Mutations in a nanobody modelled against a Clostridiaceae four helix bundle protein

The target was a four helix bundle protein from Clostridiaceae, possibly one domain of a larger chain: MVIEKRVTDFDSLFPEDVNQYYDIANKFLNLSTEDHLTAFQISKKAWVLSDRWANIAANAGKLALKEKFNKTDLKDYCYRKYRQMQYIHEFTRMLWNKGEQESREKRIGM

The starting nanobody, numbered sequentially along its chain, was: QVQLVESGGGLVQAGGSLRLSCAASGITSSINIMGWYRQAPGKERELVAGIETRSGFTYYADSVKGRFTISRDNAKNTVYLQMNSLKPEDTAVYYCAAKNRRDMVYKYWGQGTQVTVSS

Folding the sequences together gives this model.
Amino acid sequence: MVIEKRVTDFDSLFPEDVNQYYDIANKFLNLSTEDHLTAFQISKKAWVLSDRWANIAANAGKLALKEKFNKTDLKDYCYRKYRQMQYIHEFTRMLWNKGEQESREKRIGM
Amino acid sequence: QVQLVESGGGLVQAGGSLRLSCAASGITSSINIMGWYRQAPGKERELVAGIETRSGFTYYADSVKGRFTISRDNAKNTVYLQMNSLKPEDTAVYYCAAKNRRDMVYKYWGQGTQVTVSS
């Protein structure tokens, strides 16, 4: 039986987006929970990249025809990347919000 | 089901200002992300600005930072885009869009409003 190799290395199709993913992920993994400015910046970048994955999925049919791969596989790949970026965005947004609340409480609590 | 209606587009000279409005109506309780996209002829639609409806967290494309401001009036379910220091490159159809964060694809779109910036 010959196992036919299918295209599953979508990372190679989107090298700039994948590089941004690794940059965001590495900054997130090294983020101090008290570094609220960096959390804010990570949150913005993660939102943008999640939107980029959504746009790629919306054009999956055209790209699938050009690159001869399964468009459902590309959409599933994009959904996974989207969810990962949305998780990072939501977590870092909560860190930013918590930092703003703590700063406000320190100024009020005398 | 949600309907989005944009207004405020028009013709303006470079350096001028416009304020776009997007009124949301219908069942809006599941909407927690709203944003402005724009599309110039022959180009892909791009995210311009976005807002989380409860927290007020905002995002801006690099090309509009410092010039555009997104805001929200929770009482009216309305999102605004204040556009200052307009450039000819800002010429596009501007679309309001809305979704729940759980959905990757924006489910609701307005019909678009034309913004034309002349030299």

Every structure and binding outcome described here came from computed predictions of the interface, and none was measured.

The first trial introduced Y59R into CDR2 of the starting nanobody, which had no reliable pose and hence no assignable contacts. The mutation was predicted to be advantageous and became the baseline. R59 lay against the target's W47, V48 and D51 and formed a salt bridge with D51. This pairing probably helped settle the pose, despite the like charge of the target's R52 nearby.

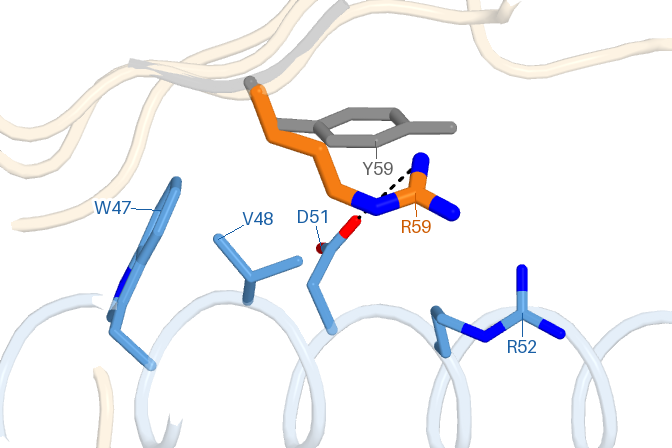
Y59R beside target W47, V48, D51 and R52, with the old side chain in gray, the new one in orange and target residues in blue. Dashes in these pictures mark polar contacts in a single prediction; the description keeps to bonds found in a majority of the models.

The second trial, S55Y, replaced a CDR2 serine that rested against the target's R93. It was predicted to be severely damaging. No dependable pose remained, which suggested that the space beside R93 could not accommodate an aromatic ring.

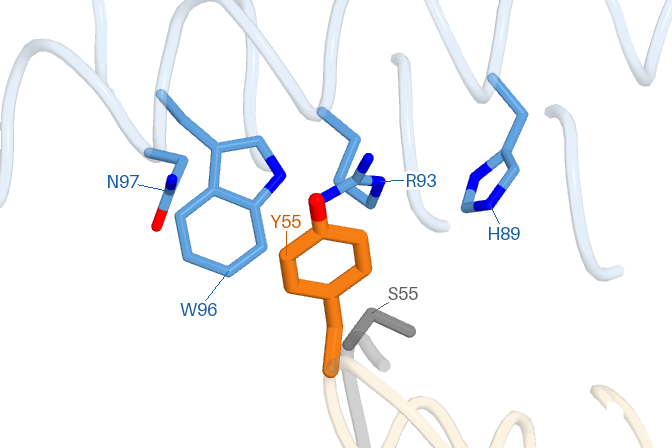
S55Y with target H89, R93, W96 and N97.

The third trial combined I51T in CDR2 with K99H and R102M in CDR3. I51 had grazed the target's W47, K99 its A54 and Y82, and R102 its Y82. The variant was expected to be a much weaker binder and could not be placed reliably. Such light contacts did not explain the loss, and no single mutation could be blamed.

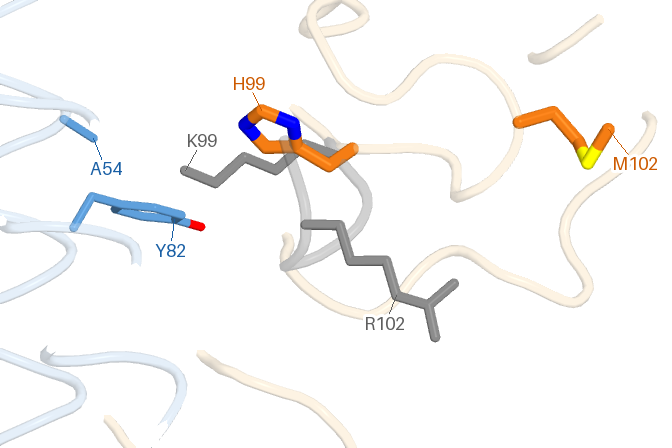
K99H and R102M with target A54 and Y82.

In the fourth trial, D103K reversed the charge of a CDR3 residue whose backbone hydrogen-bonded to the target's Y82. The prediction was that this was damaging, and the pose became uncertain. A backbone bond did not account for this, although another positive charge after the binder's R101 and R102 may have disturbed the loop.

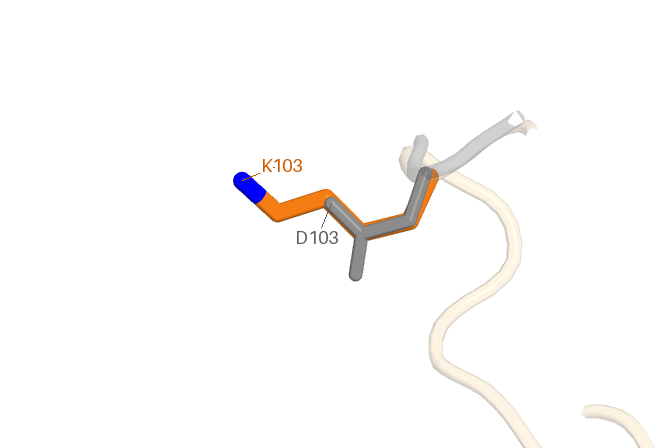
D103K, with no target residue near enough to be drawn.

The fifth trial, S55M, returned to the serine beside the target's R93. A much weaker binder was expected, and no reliable pose emerged. Since flexible methionine fared as poorly as tyrosine, the site appeared to need a small or polar side chain such as serine.

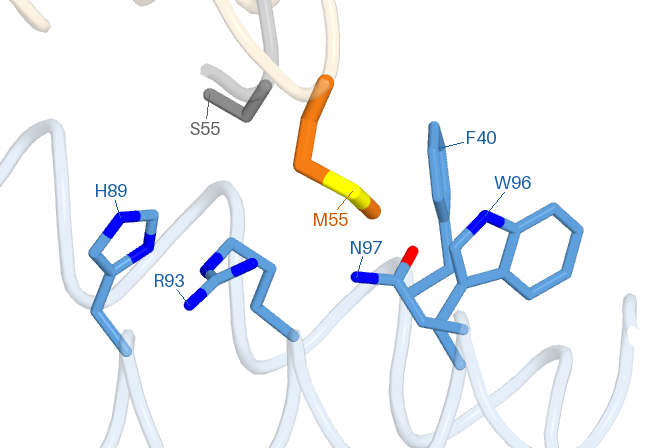
S55M with target F40, H89, R93, W96 and N97.

The sixth trial placed D103H at the position whose backbone bonded to the target's Y82. The mutation was predicted to be tolerated, leaving the baseline unchanged. H103 kept the same bond, suggesting that the negative charge was dispensable provided the loop held its shape.

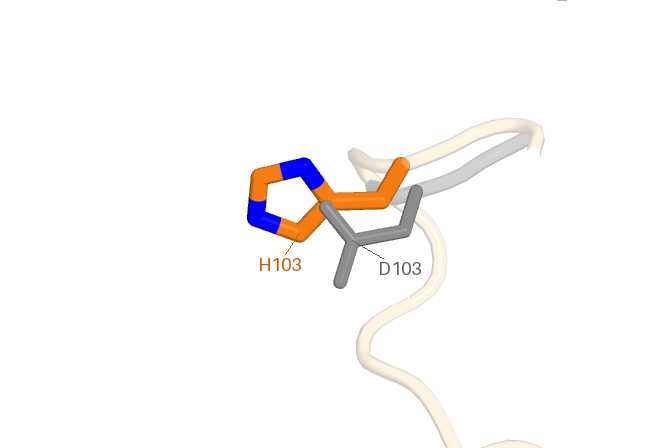
D103H, with no target residue within drawing range.

The seventh trial made R54I in CDR2 together with D103F and M104W in CDR3. R54 had formed a salt bridge with the target's E90 while lying against the like-charged R93, and D103 had supplied the backbone bond to Y82. M104 had nestled among the target's A54, A57, C78, Y79 and Y82. The set was predicted to be highly damaging, and it left no trustworthy pose. Loss of the salt bridge or crowding by tryptophan were plausible causes, but the mutations were not separated.

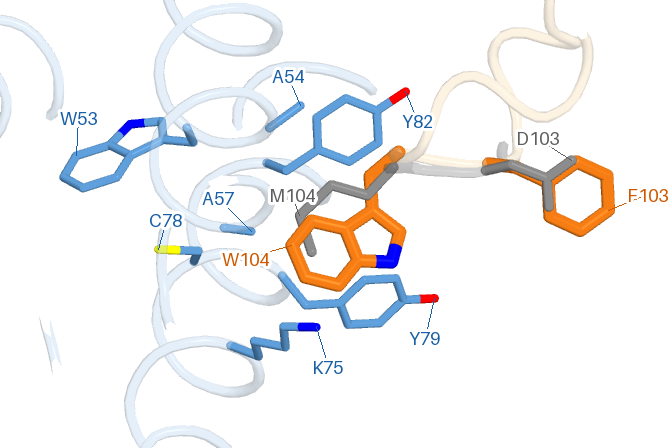
M104W and D103F with target W53, A54, A57, K75, C78, Y79 and Y82.

The eighth trial, F57L, altered a CDR2 phenylalanine seated among the target's F40, S43, K44, W47, H89 and W96. The leucine variant was expected to bind far more weakly and had no settled pose. Leucine is hydrophobic, but probably lacked the broad, flat face suited to this largely aromatic pocket.

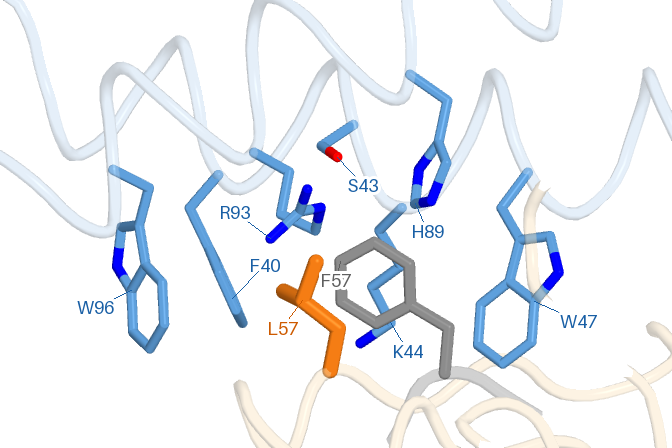
F57L with target F40, S43, K44, W47, H89, R93 and W96.

The ninth trial, F57Y, added a hydroxyl to the ring in that same pocket. This too was predicted to be very damaging, with no reliable placement. The pocket seemed to discriminate finely, perhaps because the hydroxyl demanded extra room or was costly to bury.

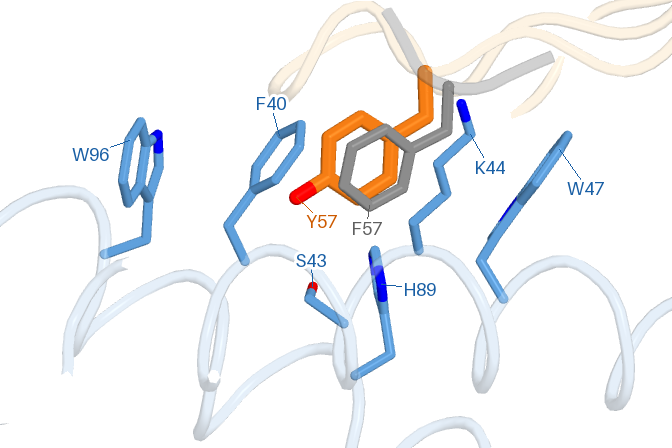
F57Y with target F40, S43, K44, W47, H89 and W96.

The tenth trial made V105L in CDR3, where valine had no persistent contact with the target. The mutation was predicted to be highly advantageous and joined Y59R in the baseline. L105 reached the target's A57 and A58. Alanines leave a shallow nonpolar surface on a helix, and the longer leucine probably covered an area that valine could not reach.

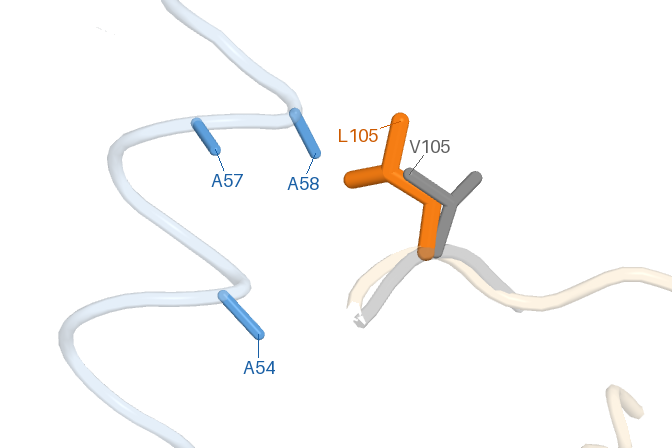
V105L with target A54, A57 and A58.

In the eleventh trial, E52Y replaced a CDR2 glutamate that lay against the target's W47. The result was expected to be a far weaker binder. Y52 nevertheless contacted the target's W47, H89 and R93 and hydrogen-bonded to H89 and E90. Elsewhere, the binder's Y37 gained a hydrogen bond to target D51, while F57 replaced R54 against target R93. Removing a negative charge as the binder's R101 moved near R93 may have outweighed the added contacts.

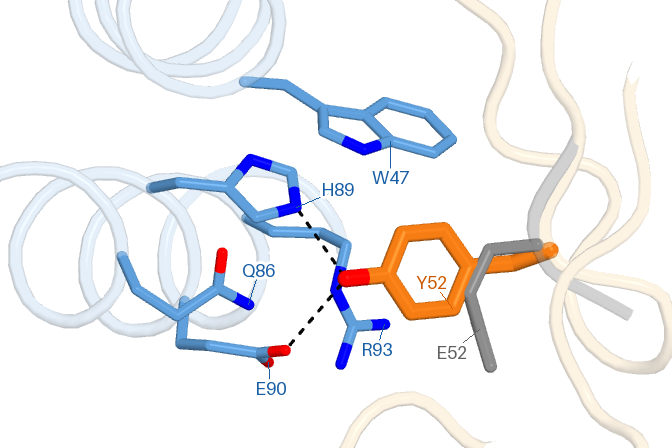
E52Y with target W47, Q86, H89, E90 and R93.

The twelfth trial combined S29F and N32D in CDR1 with the reversion R59Y. Neither CDR1 residue had a lasting target contact, whereas R59 lay against the target's W47 and formed the salt bridge with D51. The combination was predicted to be strongly damaging. The pose shifted, with Y59 meeting the target's K44, W47 and H89 and hydrogen-bonding to H89, while F29 and D32 stayed off the interface. The binder's framework residues Y37 and L47 engaged target D51, and its E44 paired with target R52, but its E52 and R54 lost their respective contacts with W47 and R93. These exchanges did not clearly explain the loss.

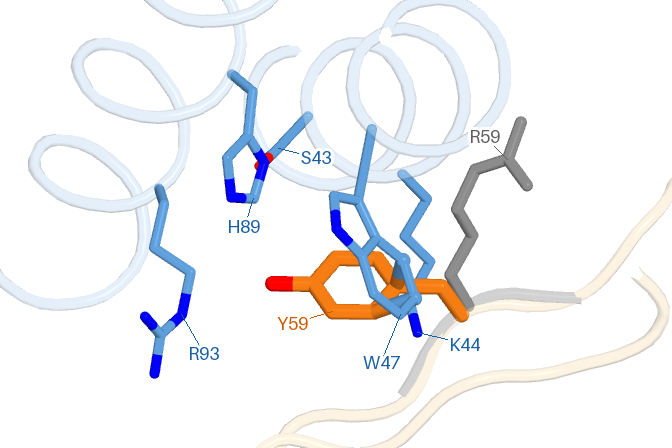
R59Y with target S43, K44, W47, H89 and R93.

The thirteenth trial repeated F57Y, now on the baseline containing L105, with the phenylalanine still in the pocket lined by the target's F40, W47 and W96. Once more a much weaker binder was expected, and no dependable pose was found. The added CDR3 packing apparently could not compensate for the hydroxyl.

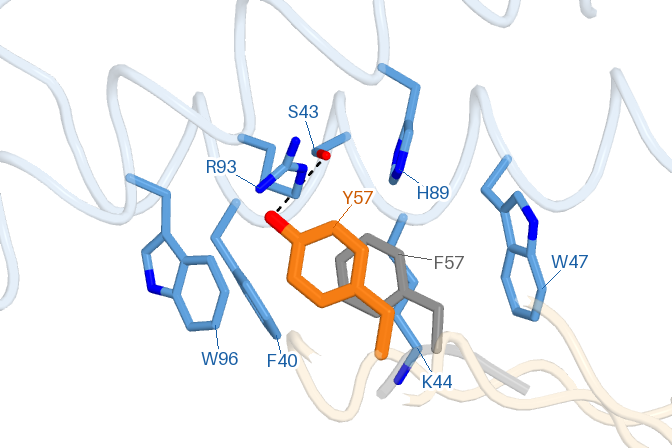
F57Y with target F40, S43, K44, W47, H89, R93 and W96.

The fourteenth trial joined F57Y to R101N and D103N in CDR3. F57 had occupied its aromatic pocket, the backbones of R101 and D103 had bonded to the target's Y82, and R101 had formed a salt bridge with the target's E90. The set was predicted to be damaging, though less so than F57Y alone. Y57 hydrogen-bonded to the target's S43 and F40 backbone but lacked the contact with W96. Both asparagines kept the bonds to Y82, and N101 hydrogen-bonded to the target's Q86 and E90. Together they seemed to soften the cost of tyrosine without cancelling it.

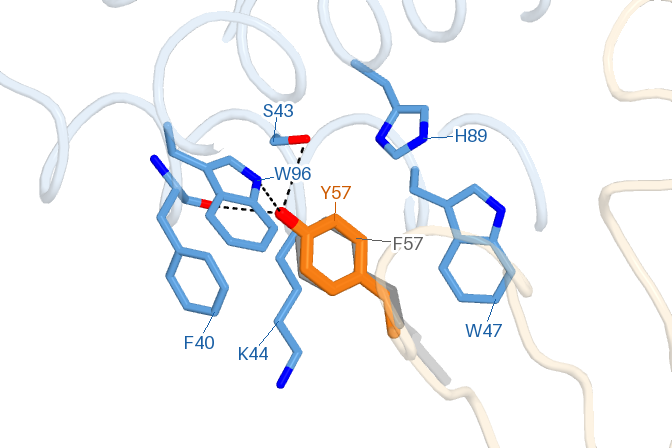
F57Y with target F40, S43, K44, W47, H89 and W96.

The fifteenth trial, Y106F, removed the hydroxyl from a CDR3 tyrosine that only brushed the target's D51. Prediction marked it as severely damaging, and the pose became unreliable. So marginal a contact explained little, although the hydroxyl may have supported this particular binding arrangement.

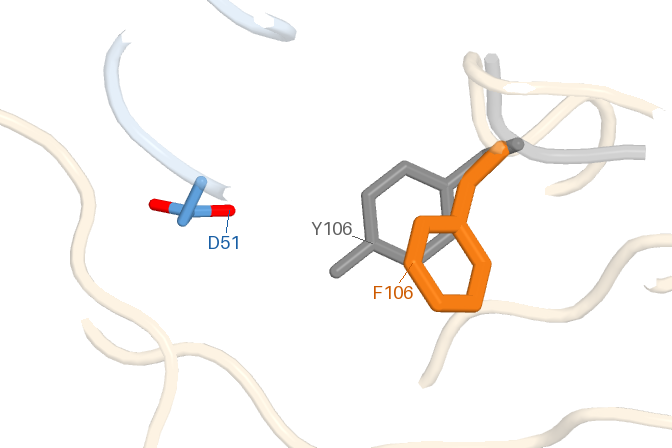
Y106F with target D51.

The sixteenth trial, Y106R, put a positive charge at the same position on the fringe of the target's D51. This variant was also expected to be a far weaker binder. With no credible pose, there was no evidence of a salt bridge, and a nearby opposite charge was evidently insufficient to replace the tyrosine.

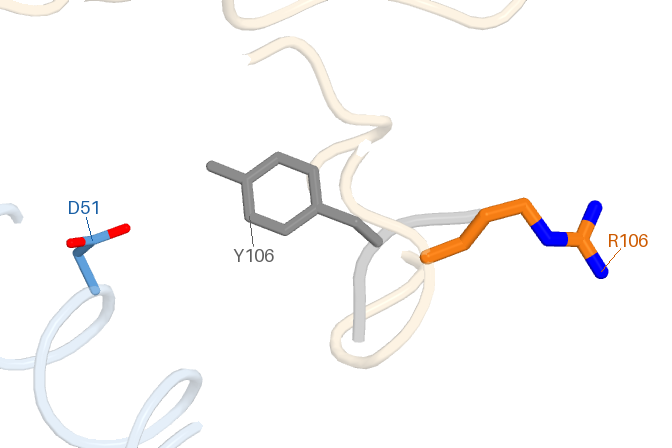
Y106R with target D51.

The seventeenth trial, E52V, exchanged the glutamate against the target's W47 for a small hydrophobic residue. It was predicted to be very damaging and gave no stable placement. As both valine and tyrosine fared badly, the negative charge probably mattered, perhaps by offsetting the target's R93.

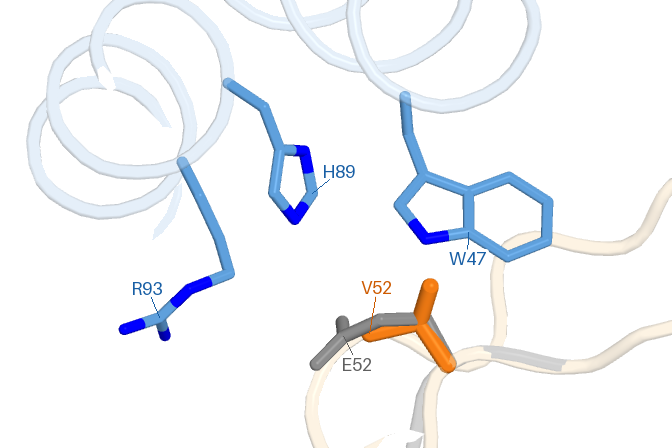
E52V with target W47, H89 and R93.

The eighteenth trial combined N32D, R59Y and Y106F. N32 had no steady contact, R59 had touched the target's W47 and paired with D51, and Y106 had skimmed D51. The variant was expected to be a stronger binder and became the baseline. In a shifted pose, Y59 lay against the target's K44, W47 and H89, and both F106 and the binder's I33 met W47, while D32 made no lasting contact. The binder's Y37 hydrogen-bonded to target D51 and its E44 paired with target R52, as its E52 left W47 and its R54 left R93. The variant differed from that of the twelfth trial only in having F106 and retaining S29, so either difference could have been decisive. Because Y106F alone was predicted to be damaging, any benefit from it appeared to depend on its companions.

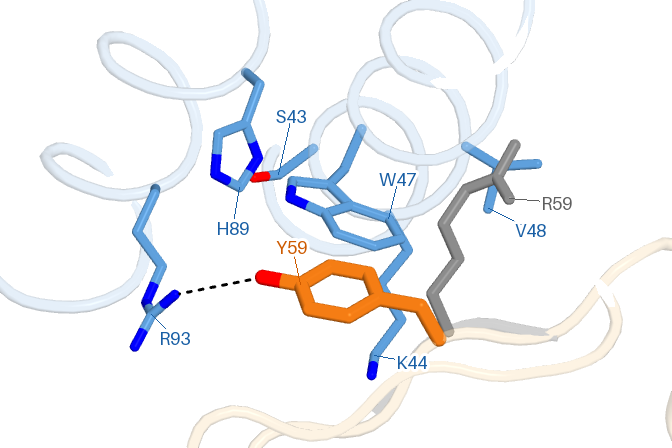
R59Y with target S43, K44, W47, V48, H89 and R93.

This design was the best overall, with a confidently modelled interface, and was expected to be a far stronger binder than the start. With position 59 restored to tyrosine, it carried N32D, V105L and Y106F: QVQLVESGGGLVQAGGSLRLSCAASGITSSIDIMGWYRQAPGKERELVAGIETRSGFTYYADSVKGRFTISRDNAKNTVYLQMNSLKPEDTAVYYCAAKNRRDMLFKYWGQGTQVTVSS

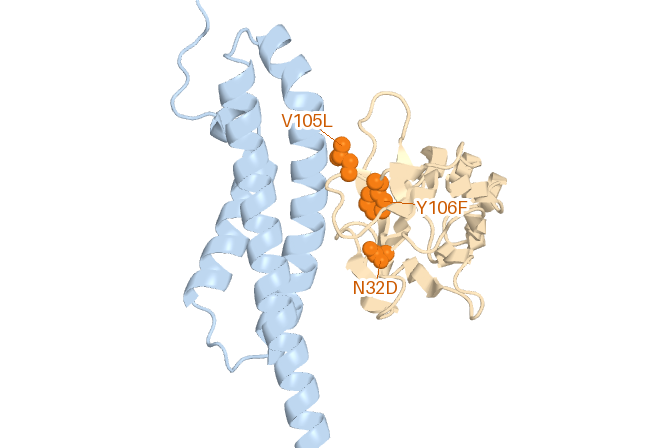
The whole final complex, with the target in pale blue, the binder in pale orange and side chains that differ from the start as orange spheres.

Overall, the predictions favored nonpolar coverage of the target's helices, supported by matched polar groups. The target's W47 was central, surrounded by the binder's I33, L47, Y59 and F106. Phenylalanine was preferred at binder position 57, ending against the target's F40, K44, R93 and W96. In CDR3, M104 covered the target's A54, Y79 and Y82, while leucine, longer than the original valine, suited position 105 against the target's A54, N55 and A58. The target's R93 took a salt bridge from the binder's E52 and a hydrogen bond from its S55, and the target's K44 bonded to the backbone of binder T58. Framework Y37 and E44 provided partners for the target's D51 and R52.

The predictions disfavored bulky residues at binder position 55, leucine or tyrosine at 57, loss of the acid at 52, lysine at 103 and arginine at 106. Positions 59 and 106 were best chosen with their context in mind: arginine and tyrosine, respectively, suited the earlier pose, whereas tyrosine and phenylalanine, accompanied by D32, were favored in the shifted one.